Side-chain swaps in a minibinder against a phage TIGR02594 protein

The starting design was a 64-residue minibinder of three helices, set against a TIGR02594 family protein, or possibly one domain of it, from an uncultured Caudovirales phage. All structures here were modelled, and every verdict on binding came from a predicted score for the interface, not from experiment.

Target sequence: MIHSLDGTAARMIEIAAAEIGYHEGANNHTKYQSKDQAWCGAFLMWCAKANQIEVPNVVGTEAGAVAMKKLGQWHETPIPGDFVFFDFIDDNKVRIQHVGIVEKVSANSIITIEGNTSDQVMRKTRKLGAHSQIVGYGRPNYRKAES

Starting binder: MTERELRREKRRKFYEILKRLVKNKSPDPYKEYLAFLKSNYEFFKFDSGFFMDEDDFEDKVKKL

Predicted starting complex, target first:
């Protein structure tokens, strides 16, 4: 069955949200990739495949951010469907260790869906502005929904 | 060292530092944990599960 919303940001979020509560097995084992390893990026690659859209490979989060920058897909402000990249290390060097997807945007925060968070797929509230751990947003080339 | 053995060693170091921060009654254990990750960044950088916000860190500490 072909869904009219396949390839859209809305469908990507719907696919990701349906996975909330999925918990990894032993040693980071998941259905999202064959290797037992960190899986926040693999979760998004899995969602993209289910959404029938090609996105830059974000299994390596820093390499994924670089790829999205090179494609002109990098943004400083969020919209729903964006991949959101995090640096938890507080110093003068920008790094990237984690990636999720933006579900909803508010004035001072976003709601995300994230894999490998407390060993599961879960929804998080992430602070914007000062003291934010967000580095930036990669915006896949989503299909526009047609009606 | 196999990837499985390496992952086991990373978990060992992770729980070792958490227990130390609790035992020492650190005034800012999350900040000290992030400093630990920074000092060991090359060892941990591809394992996003060790990089967490303060709420998730506090939950890990509670489960010790």
């Amino acid at each position: 069955m072909i869904h009219s919303l396949d390839g859209t940001a809305a469908r990507m979020i719907e696919i990701a949200a349906a996975e909330i509560g999925y918990h990894e097995g032993a040693n980071n084992h998941t259905k999202y990739q064959s290797k037992d390893q960190a899986w926040c990026g693999a979760f998004l690659m899995w969602c993209a495949k289910a959404n029938q859209i090609e996105v830059p490979n974000v299994v390596g989060t820093e390499a994924g951010a670089v790829a999205m920058k090179k494609l002109g897909q990098w943004h400083e402000t969020p919209i729903p469907g964006d991949f959101v990249f995090f640096d938890f290390i507080d110093d003068n060097k920008v790094r990237i260790q984690h990636v999720g997807i933006v579900e909803k945007v508010s004035a001072n925060s976003i709601i995300t869906i994230e894999g490998n968070t407390s060993d599961q797929v879960m929804r998080k509230t992430r602070k914007l502005g000062a003291h934010s751990q967000i580095v930036g947003y990669g915006r896949p080339n989503y299909r526009k929904a047609e009606s | 060292m196999t990837e499985r053995e390496l992952r086991r060693e990373k978990r060992r170091k992770f729980y070792e530092i958490l227990k130390r921060l609790v035992k020492n009654k650190s005034p800012d254990p999350y900040k000290e944990y992030l400093a630990f990750l920074k000092s060991n960044y090359e060892f941990f950088k591809f394992d996003s599960g060790f990089f967490m916000d303060e709420d998730d860190f506090e939950d890990k500490v509670k489960k010790l």

The binder's second helix lay along a target loop: Leu34 rested on the target's Phe88, Lys38 on Ile89 and Asp91, and Tyr41 on Ile89 and Arg95. Phe51, in the binder's following loop, sat against Phe88, Ile89 and Gln97. Further on, the binder's Asp53, Asp56 and Lys60 formed salt bridges with the target's Lys124, Arg126 and Asp119. Hydrogen bonds joined the binder's Arg7, Tyr30 and Asp56 to the target's Asn28, Gln133 and Ser118, respectively.

Variant 1. D47I with S48L ranked far worse than the starting design. Both loop residues had grazed the target's Ala38, and Ser48 also Cys40 and Gln97. With two bulky hydrophobic side chains there, no reliable pose emerged. Crowding was a possible cause, though neither swap was tested alone.

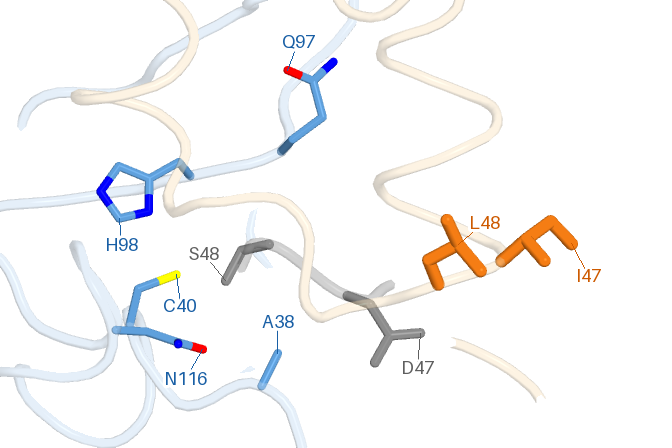
S48L and D47I near the target's Ala38, Cys40 and Gln97, with old side chains gray, new ones orange and target residues blue. In every panel, a dashed line is a polar contact in that particular model; the text goes by what most predictions agree on, which may be fewer bonds.

Variant 2. Y41F with F51Y was inferior by the score. Without its hydroxyl, position 41 in the second helix kept the target's Arg95 but lost Ile89, while Tyr51 retained the old phenylalanine's partners. The binder's Phe46 gained packing on Glu62, Arg95 and Ile96, and its Asp56 lost the bond to Ser118. The extra packing apparently did not compensate.

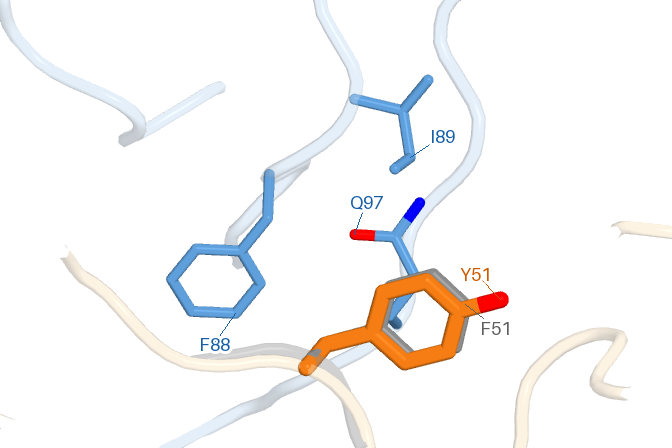
F51Y beside the target's Phe88, Ile89 and Gln97.

Variant 3. For Y41K with D47P, the predicted effect was strongly negative. The complex could not be modelled with confidence. Lysine replaced a ring that had packed on the target's Ile89 and Arg95, and may have been repelled by that arginine, while proline may have distorted the binder's loop.

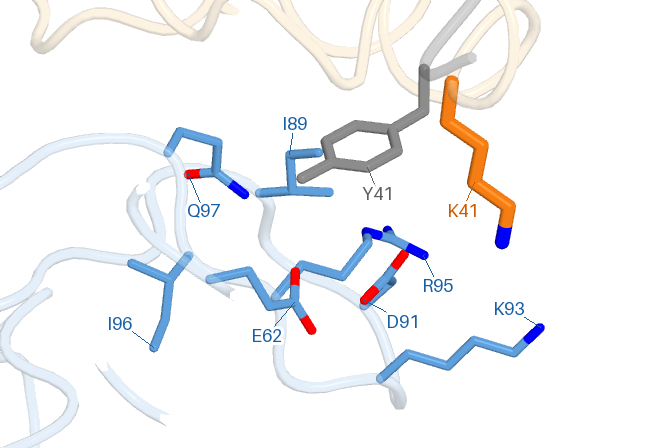
Y41K with the target's Ile89, Asp91, Arg95 and Gln97.

Variant 4. The calculation heavily disfavored Y30F with F51L. The first swap removed the hydroxyl available to bond with the target's Gln133, and the second took the ring away from Phe88, Ile89 and Gln97. No dependable pose remained, and either loss could have been responsible.

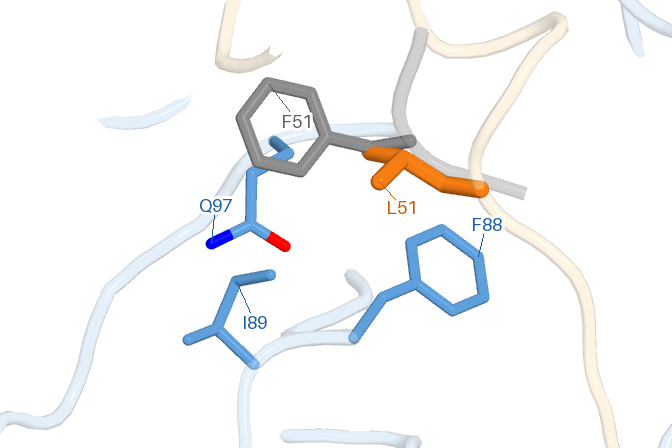
F51L against the target's Phe88, Ile89 and Gln97.

Variant 5. Y15K ranked better and became the best design so far. Neither tyrosine nor lysine at this first-helix position touched the target consistently, so the contacts did not explain the gain.

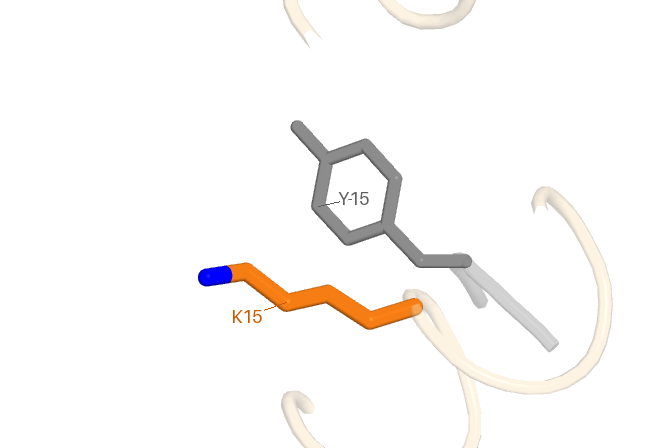
Y15K, with no target residue near enough to draw.

Variant 6. Adding R7K and F46Y had a positive predicted effect, and both were carried forward. In the Y15K model, the binder's Arg7 had bonded to the backbone of the target's Asp36, whereas Lys7 bonded to Asn28. Tyr46 brushed Ala38, where phenylalanine had made no lasting contact, and the binder's Ser48 settled against His98. The benefit could not be divided between the swaps.

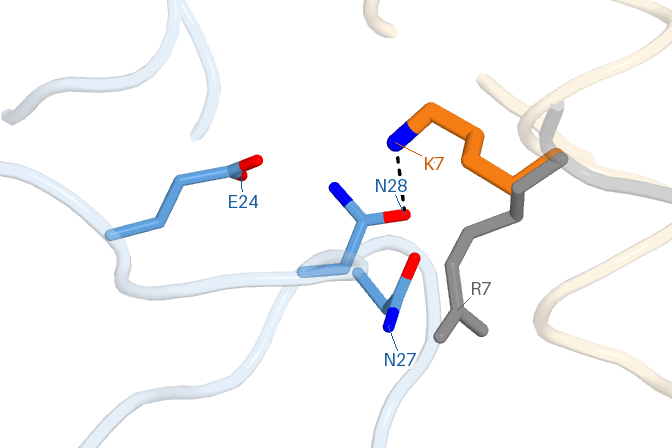
R7K near the target's Glu24, Asn27 and Asn28.

Variant 7. R4T with D53E ranked much worse than the best design so far. In the first helix, Arg4 had packed on the target's Asn27, which the shorter threonine scarcely reached. Glu53 kept both salt bridges, to Lys124 and Arg126, and added packing on Arg126. The visible loss was at position 4, but the longer acid might also have strained the loop.

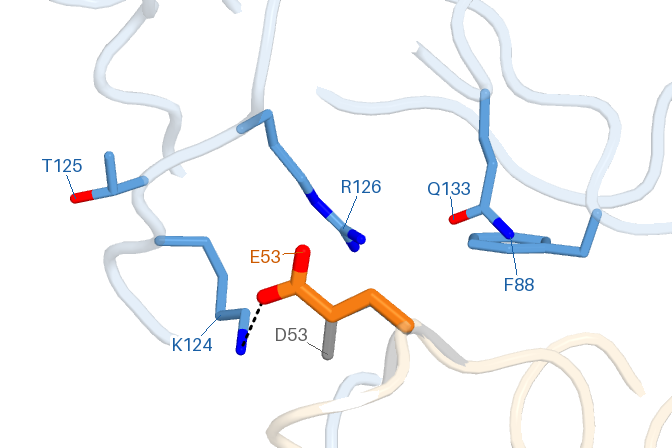
D53E beside the target's Lys124 and Arg126.

Variant 8. L37W alone was markedly inferior by the score. Leu37, in the second helix, had only skimmed the target's Ile89, yet tryptophan left the binder without a credible pose. A light contact, it seemed, did not imply room for a large ring.

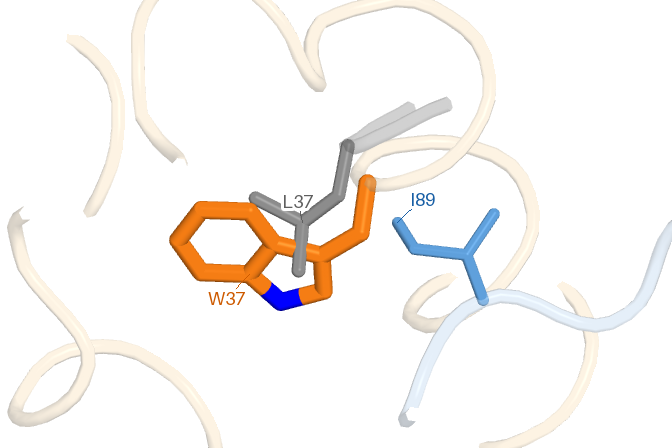
L37W next to the target's Ile89.

Variant 9. K10F with S48G was strongly disfavored by the calculation. Position 10 in the first helix had no stable target contact either way. Gly48 gave up serine's packing on the target's His98 and merely grazed Ala38 and Gln97. The binder's Lys7 lost Asn28 and its Tyr41 lost Ile89 and Gln97, although Asp56 and Lys60 regained Ser118 and Asp119. A more flexible loop may have let the binder shift.

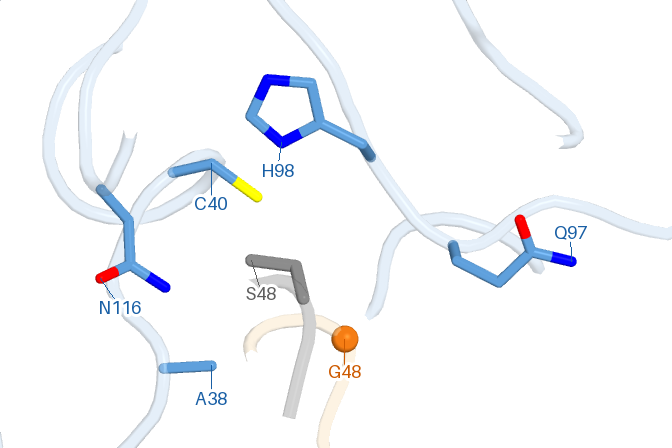
S48G among the target's Ala38, Gln97 and His98.

Variant 10. The predicted effect of G49Y was large and negative. This loop glycine had lain just within reach of the target's Asn116. Tyrosine made only glancing contact with Asn116 and Asp119, while the binder's Leu37 gained packing on Ile89. The ring presumably brought bulk into a polar area without finding a good partner.

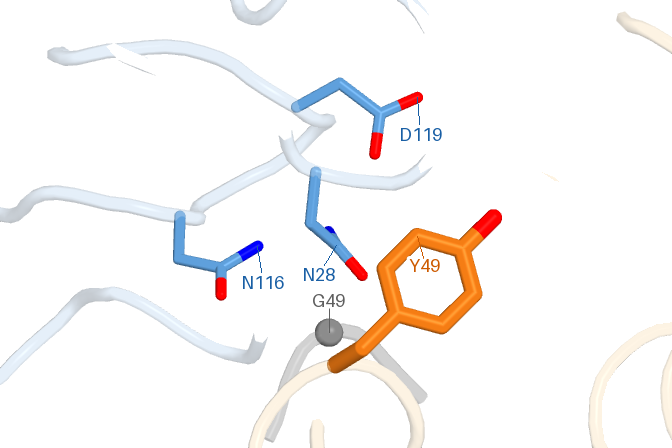
G49Y near the target's Asn28, Asn116 and Asp119.

Variant 11. Y30N with S48T ranked far worse. Tyr30 had bonded to the target's Gln133 and Ser48 had rested on His98, but this variant gave no trustworthy pose. Asparagine may have been too short, or threonine's branch awkward in the loop.

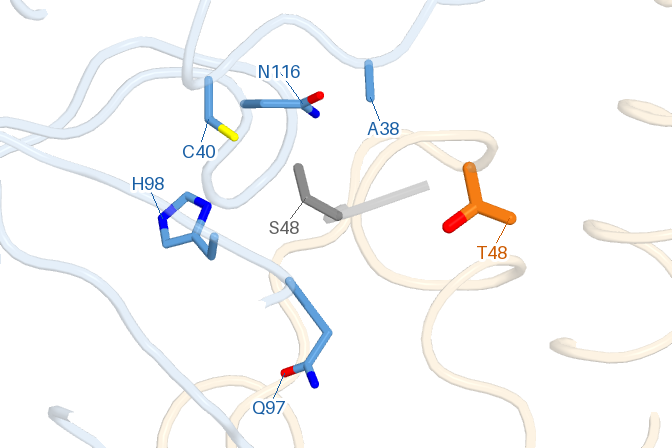
S48T with the target's Ala38, Gln97 and His98.

Variant 12. G49E was superior by the score and joined the best design so far. Where glycine had only brushed the target's Asn116, glutamate formed a hydrogen bond to Asn28. It also came close to the like charges of Glu24 and Asp119, so the new bond plausibly outweighed some repulsion. Given the tyrosine result, a suitable polar partner seemed to matter more than filling space.

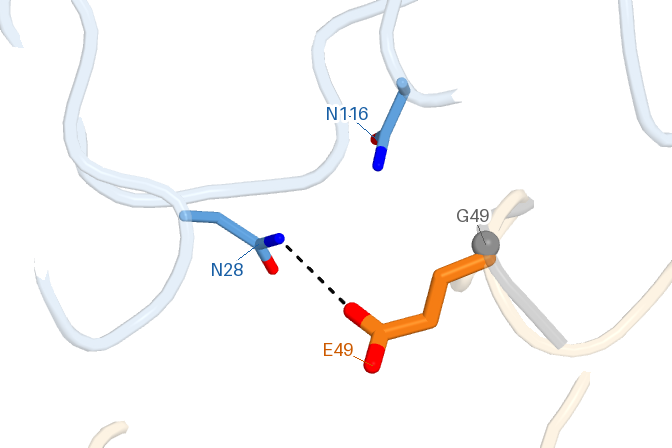
G49E beside the target's Asn28 and Asn116.

Variant 13. F51M had a sharply negative predicted effect. Methionine kept the target's Phe88 and Gln97 but lost Ile89. The binder's Lys38 also lost its salt bridge to Asp91, and its Tyr41 a hydrogen bond to Gln97, while Arg11 and Lys60 picked up Asn27 and Asp119. This single swap suggested that the broad, rigid ring helped seat the neighboring helix.

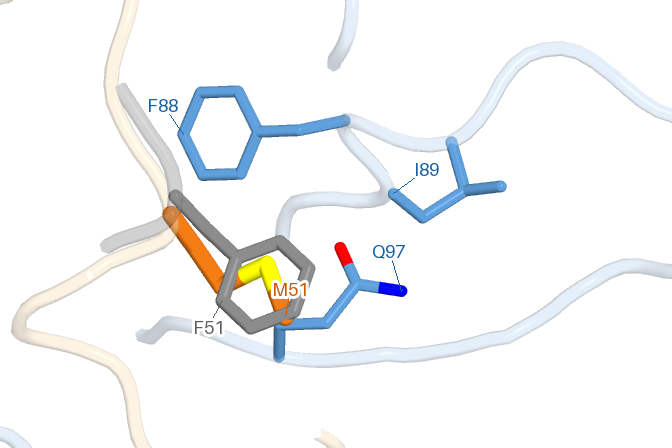
F51M against the target's Phe88, Ile89 and Gln97.

Variant 14. L37M with D56P proved greatly inferior by the score. Leu37 had been packing on the target's Ile89 and Asp56 pairing with Lys124, and the variant could not be placed reliably. Proline removed that charge and may have disturbed the third helix, though methionine could also have contributed.

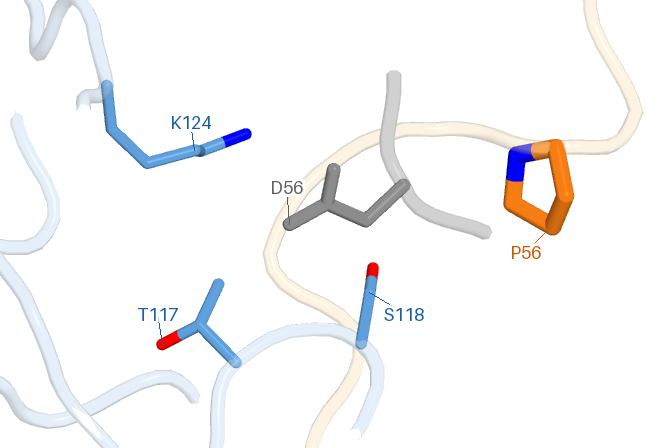
D56P near the target's Thr117, Ser118 and Lys124.

Variant 15. The calculation strongly disfavored L37Y. Leucine's contact with the target's Ile89 gave way to an uncertain pose, as it had with tryptophan. The two results pointed to a site too tight for an aromatic ring.

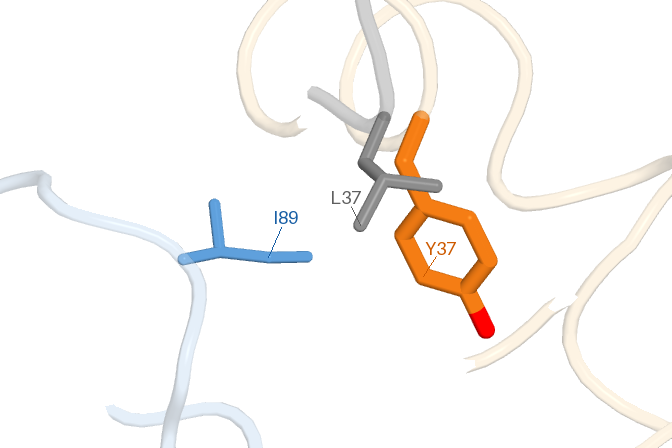
L37Y next to the target's Ile89.

Variant 16. Y46Q ranked much worse. Both side chains at this loop position only grazed the target's Ala38, and the binder's Glu49 lost its nearness to Asp119, which should have eased repulsion. The contacts thus left the drop unexplained, though the ring may have supported the loop's shape.

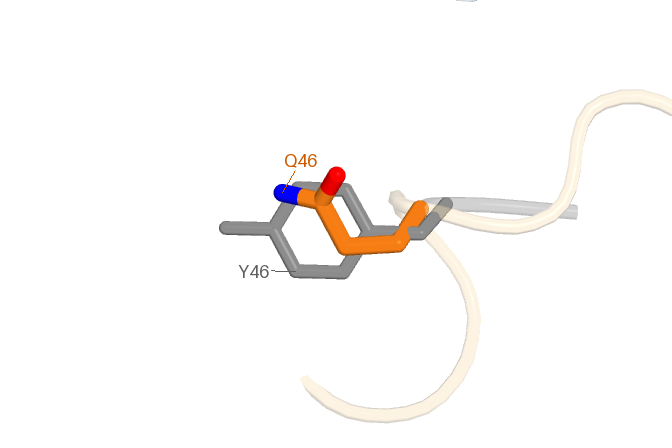
Y46Q, with no target residue close enough to show.

The best design overall was variant 12, carrying R7K, Y15K, F46Y and G49E. It ranked far better than the start, with a confidently predicted interface.

Final binder: MTERELKREKRRKFKEILKRLVKNKSPDPYKEYLAFLKSNYEFFKYDSEFFMDEDDFEDKVKKL

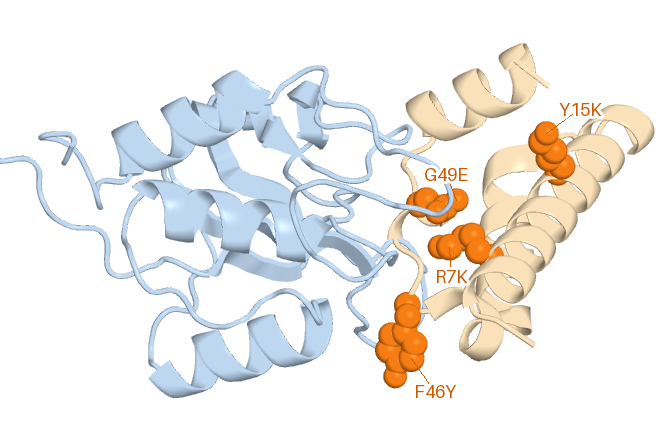
The final complex, with the target pale blue, the binder pale orange and side chains that differ from the start as orange spheres.

The predictions favored covering the target's Phe88, Ile89 and Gln97 patch with phenylalanine at binder position 51 and a compact leucine at 37, flanked by Tyr41 and by Lys38 paired with the target's Asp91. Around this core they favored polar partners: Glu49 and Lys7 for the target's Asn28, Ser48 for His98, Tyr30 for Gln133, Arg4 for Asn27, Arg11 for Glu24, and Asp53 and Asp56 for the basic Lys124 and Arg126 patch. Of those polar choices, only Glu49 was isolated by a single swap. Lys15 and Tyr46 were also preferred despite little or no target contact. The clearest things to avoid were aromatic rings at 37, tyrosine at 49, methionine at 51 and glutamine at 46. Prolines at 47 and 56 and replacements of Ser48 also fared poorly in the calculation, though always alongside another swap.